A phenylalanine sits in a loop of this TatD DNase family protein from Eubacteriales, offering its flat, oily ring to a binder. The site around it mixes helices and loops, with leucines, histidines and acidic side chains among them. Here a 71-residue minibinder meets that surface with four strands and a trailing loop.

The target sequence: MLVDTHFHLDLMENMQLLIKQVKDANIGIIAVGTTPLAYRQEIKFINENRNFIKVGLGLHPQLVEQRSQEIDLFLQLSQEAKYIGEVGLDFNKDYGKSKMMQIDCFREIARKCAIEGEKVLSIHSVKASKVAIEILQEEKVFNNCKCIFHWFTGSVSERKLAISNGAYFSINPKMLQTKGGKDLICNIPEDRILLETDAPFTMKCNSVEDLDKELNRIARGICSIRNEDVISQIEDNSMRIFENNQ

The starting binder: MLEEAKAAFKEEFGIDNPTLSYEEDNYYSLVHKFKDEDGNIIAPGKIAFIDEDGEVILVPPKISTKGYDDD

All structures and binding effects here, however plausible, are computed rather than measured. Each candidate is made from the best design so far, the incumbent, and compared with it.

The first candidate is K33I+P61F+S64D+T65S. Beforehand, binder K33 forms a salt bridge with target E13, P61 grazes target L11, T34 and L63, the S64 backbone hydrogen-bonds to target Q62, and T65 rests on target W151 and F201. Predicted affinity after these substitutions stands far above that of the starting design, and all are carried forward. F61 now lies against the residues proline only grazed, and D64 adds hydrogen bonds to target Q62 and Y95, despite the nearby negative charge of target D94. I33 gives up the salt bridge, and S65 the tryptophan contact. Fuller packing and new hydrogen bonds may both help, but their contributions cannot be separated.

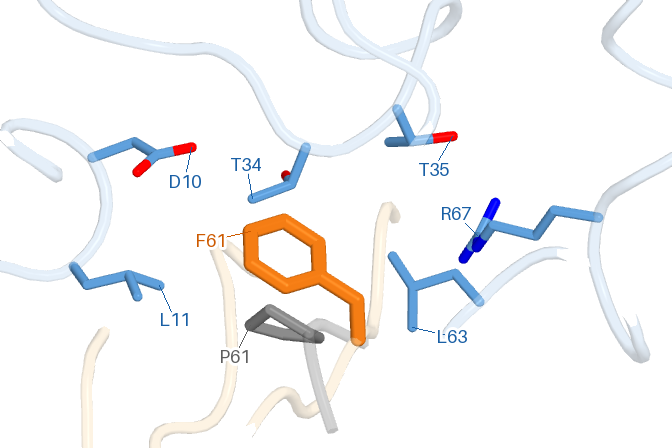
P61F, with the old side chain gray, the new one orange and target residues, including L11, T34 and L63, blue. These views use one predicted model apiece and draw its polar contacts as dashes; some don't hold up in repeat predictions, and the text doesn't count them.

F49Y adds a hydroxyl to a third-strand ring that leans on target Q41. This substitution tends, in the predictions, to leave binding alone, so the incumbent stays. Tyrosine keeps the same contact, and its hydroxyl apparently finds no useful partner.

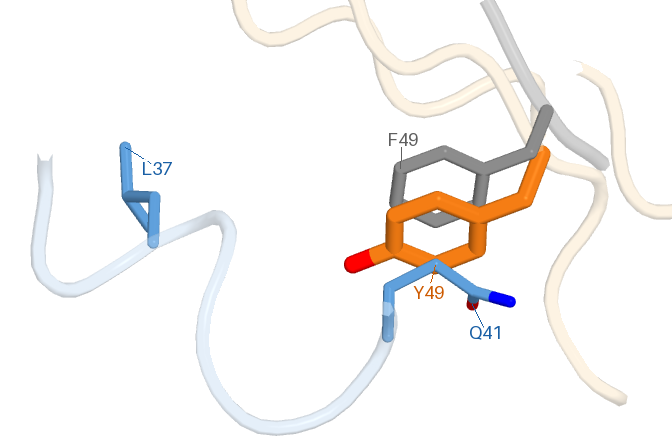
F49Y beside target L37 and Q41.

P44M replaces a third-strand proline that only brushes target L11. Applied to this binder, it is predicted to be beneficial, and it joins the incumbent. Methionine makes no closer contact, but elsewhere binder I33 reaches target P200, A43 meets target F201, and K66 forms a salt bridge with target D94. The benefit looks indirect, perhaps because removing proline lets the strand settle differently.

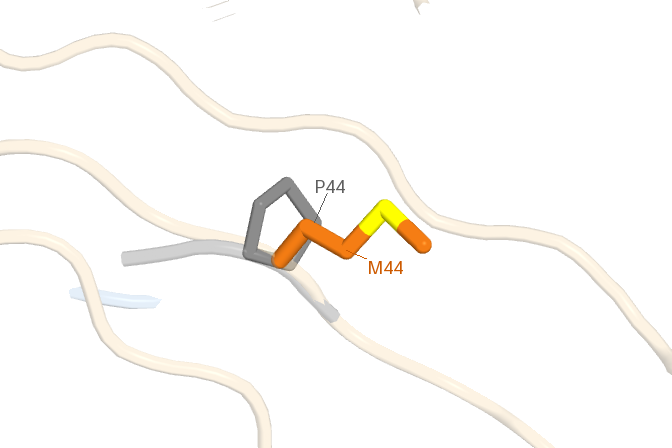
P44M, with no target residue close enough to be drawn.

In T19K+I47H+V59W+G67T, the outgoing T19 hydrogen-bonds to target E13 and V59 touches target L37, while binder I47 and G67 make only glancing contacts. This variant's computed engagement with the target fades sharply, and it is dropped. W59 adds target A38 and T67 gains a hydrogen bond to target D90, but K19 loses the bond to E13, and binder F49 and I63 slip off target Q41 and Q62, respectively. The larger side chains may make their new contacts at the expense of the existing fit.

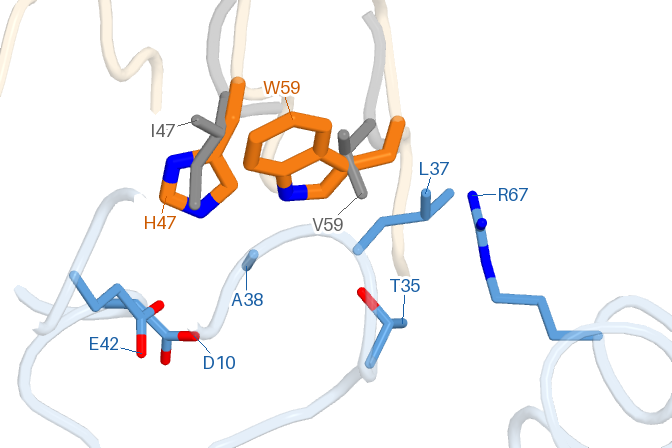
V59W and I47H among target D10, L37, A38 and E42.

Next comes S21E+I57R+V59L+D64N. Binder S21 pairs backbone to backbone with target Q16, I57 and V59 both lie against target L37, and D64 bonds to target Q62 and Y95. With these substitutions present, the binder's hold is expected to loosen greatly, so none is kept. E21 shifts toward target D10, M12 and M15, R57 finds no stable partner, and N64 loses the side-chain bond to Q62. Placing an acid near D10 and a charge where isoleucine met leucine are both plausible costs.

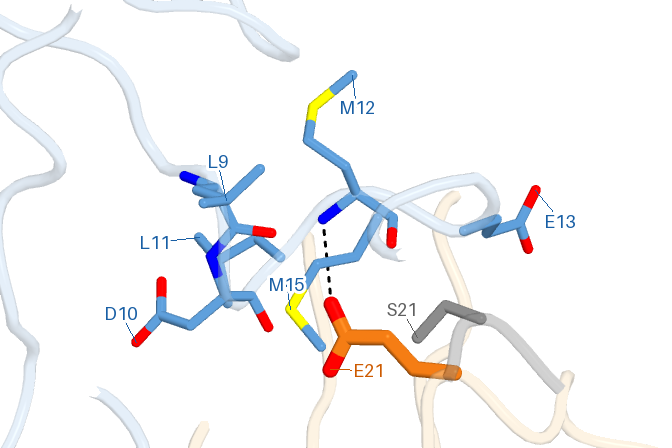
S21E near target D10, M12, E13 and M15.

F49Y+K66A alters the ring on target Q41 and the loop lysine paired with target D94. The affinity forecast is a decline from the incumbent, which stays. Neither new residue holds a steady contact, and binder D64 loses its side-chain bond to target Q62. Since F49Y alone is neutral in an earlier background, suspicion falls on the missing salt bridge.

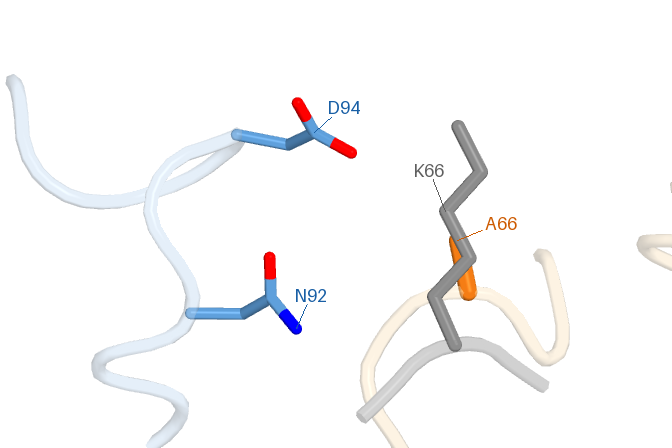
K66A beside target N92 and D94.

L20I+I41V+F49L+I63F exchanges one set of hydrophobic residues for another. Binder L20 skims target E13, I41 touches target F201, F49 touches target Q41, and I63 nestles among target L11, T34, H60, Q62, L63 and F201. Modelled affinity ends up below the incumbent's, and the candidate is set aside. The new side chains keep the same partners, while binder D70 loses target G180 and G181. The contacts do not reveal which substitution is responsible.

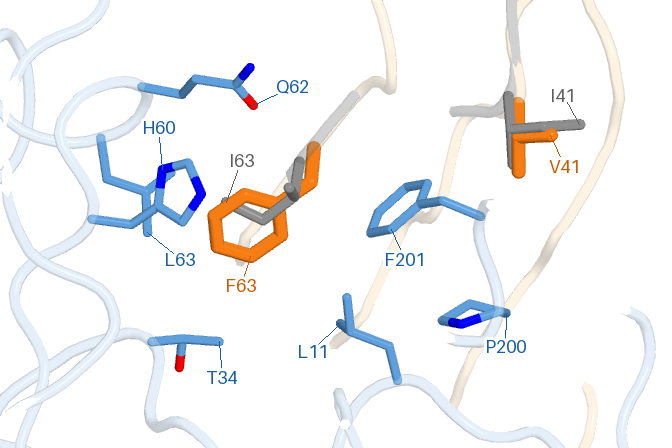
I63F and I41V with target L11, H60, L63 and F201.

Consider A43M+P60Q+F61L+K62R. Binder A43 sits on target L11 and F201, the P60 backbone bonds to target R67, F61 covers target D10, L11, T34 and L63, and K62 lightly touches target Q62 and L63. The combination tends to worsen computed binding and is discarded. L61 now touches only target T35, and binder D70 loses its contacts around target G180, while the other substituted positions largely keep their partners. Altered packing might shift the binder, but no single cause is isolated.

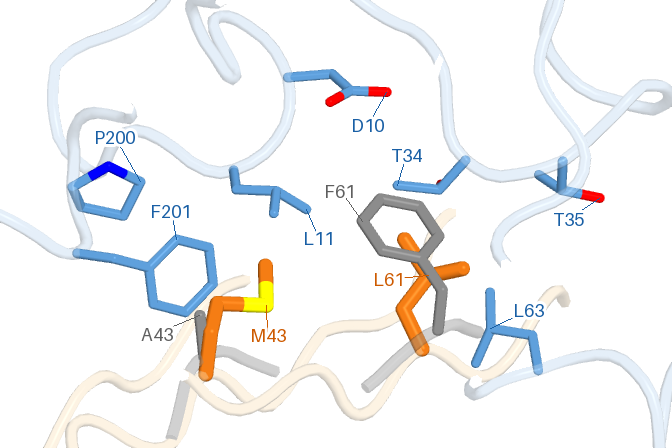
F61L and A43M among target L11, T34, T35 and F201.

F61V alone shrinks that same fourth-strand ring spanning target D10, L11, T34 and L63. It is predicted to be neutral for binding, so the incumbent keeps F61. Valine retains only target L63, which suggests that the ring's broader reach is dispensable and that a smaller residue here does not by itself explain the previous decline.

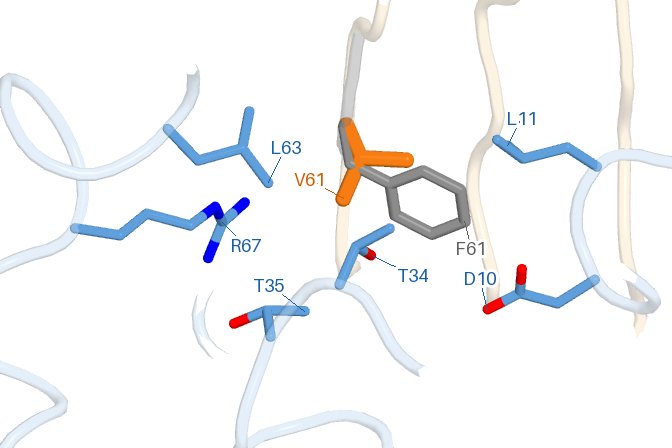
F61V with target D10, L11, T34 and L63.

M44F+K66V replaces the methionine that brushes target L11 and the lysine paired with target D94. Engagement with the target likely fades, according to the prediction, and the incumbent stands. F44 has no lasting contact, and V66 merely skirts target D90, N92 and V126. Losing the charge pair again accompanies a decline, although M44F may share the blame.

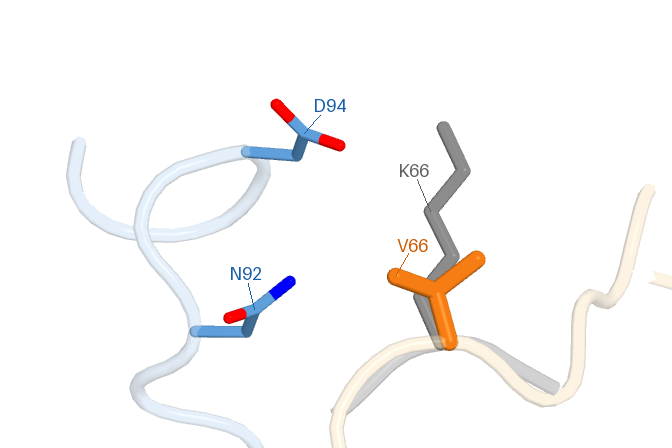
K66V beside target N92 and D94.

K46L+F61V combines a change at a third-strand lysine, which has no steady target contact, with removal of the ring over target D10, L11, T34 and L63. Provided both are present, the binder's hold is expected to tighten, and this becomes the incumbent. L46 makes no steady contact either, V61 touches target L63, and binder D70 trades target T178, G180 and G181 for a salt bridge with target K127. Because F61V alone is neutral, K46L appears to make the difference, at least alongside valine, and presumably acts indirectly.

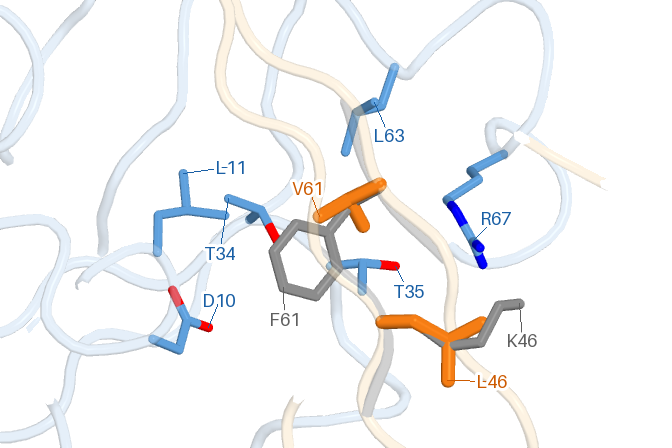
F61V and K46L, shown with target L11, T34 and L63.

S21L+Y22F+I41V+G45A involves the first and third strands. Binder S21 pairs with the backbone of target Q16, Y22 lies on target M15, Q16, I19 and F45, I41 meets target F201, and G45 grazes target L11. The predicted result is a drop in affinity, so the incumbent remains. L21 picks up target L11 and M12, but both it and binder E23 lose their backbone bonds to Q16, and F22 loses target I19. Extra hydrophobic contact may be poor compensation for unseating the strand.

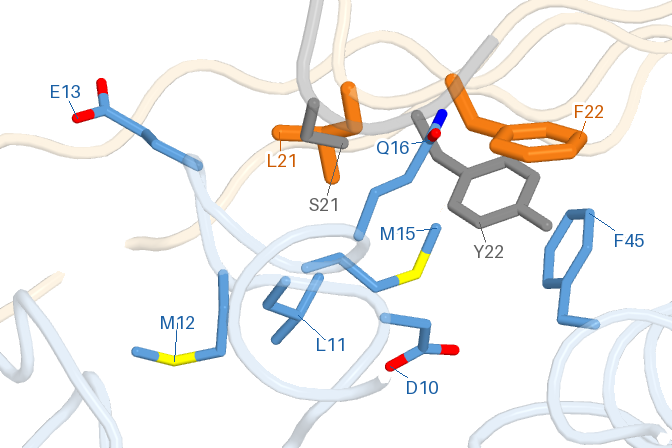
S21L and Y22F near target M12, M15, Q16 and F45.

In I47L+V61F+I63L+S65M, the outgoing I47 touches target E42, V61 touches target L63, I63 occupies the patch around target H60, and S65 meets target F201. Computed affinity stands about level with the incumbent's, and nothing is adopted. L47 moves to target A38, F61 regains its wider footprint, the binder's new L63 keeps isoleucine's partners, and M65 adds target W151. Covering more surface here seems to bring no net benefit.

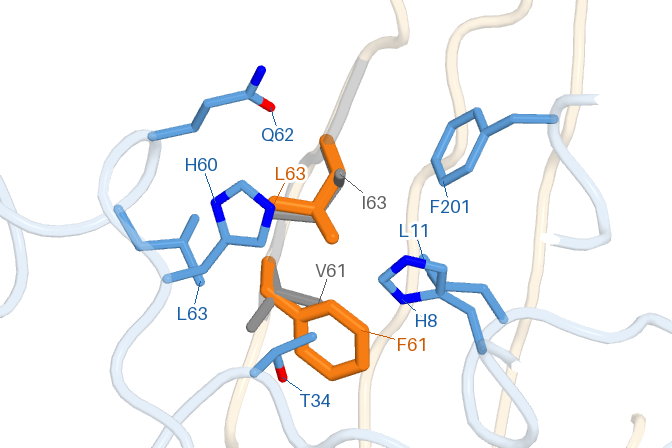
I63L and V61F among target L11, T34, H60, L63 and F201.

Take E23R+D70M, where binder E23 bonds through its backbone to target Q16 and D70 pairs with target K127. Together they tend to leave predicted binding where it is, and the incumbent stays. R23 keeps the backbone bond, which needs no particular charge. M70 lies against target F152, T153, G180 and G181 and bonds to the G180 backbone, possibly offsetting the lost salt bridge.

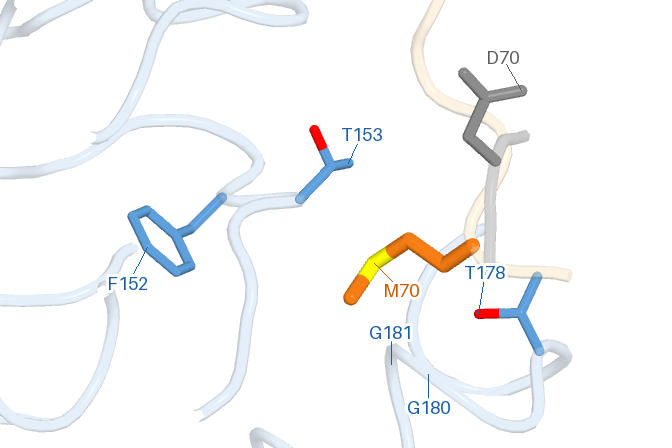
D70M, with the old binder laid onto the new pose, near target F152, T153, G180 and G181.

Y22I+E24G+Y27Q+D64Q changes Y22 on the target's M15 helix, Y27 on target Q41 and F45, D64 beside target Q62 and Y95, and E24, which has no steady partner. Applied to the incumbent, the set is predicted to be neutral and is not kept. I22 loses target I19, Q27 hydrogen-bonds to Q41, and Q64 bonds to target D94 and Y95. Relief of the repulsion with D94 may be balanced by losses, including binder D70's salt bridge.

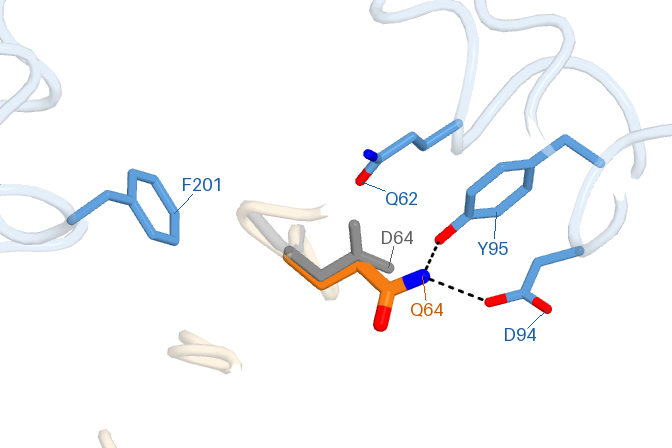
D64Q with target Q62, D94 and Y95.

The best design overall carries K33I+P44M+K46L+P61V+S64D+T65S. It is predicted to bind far better than the start, with a confidently modelled interface.

Its sequence: MLEEAKAAFKEEFGIDNPTLSYEEDNYYSLVHIFKDEDGNIIAMGLIAFIDEDGEVILVPVKIDSKGYDDD

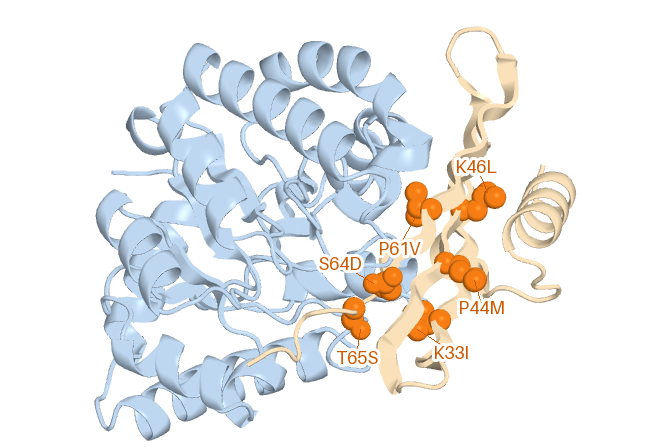
The final complex, with the target pale blue, the binder pale orange and side chains that differ from the start as orange spheres.

For this target, the predictions favor a hydrophobic center. Binder I63 sits among target L11, T34, H60, L63 and F201, with binder I41 and A43 also on F201 and either valine or phenylalanine at binder position 61. Along the first strand, they favor a small S21 and intact backbone bonds to target Q16, with a large nonpolar surface at binder position 22 against target M15 and F45.

Polar partners surround that center in the favored design: a hydrogen-bonding side chain at binder position 64 for target Y95, a lysine at 66 for target D94, and Y68, never varied, for target H124 and H150. Binder M44 and L46 are favored too, despite making little direct contact. The changes to avoid, each judged only in combination, are removing that lysine, enlarging S21, putting a charge against target L37, and adding bulk that displaces existing contacts.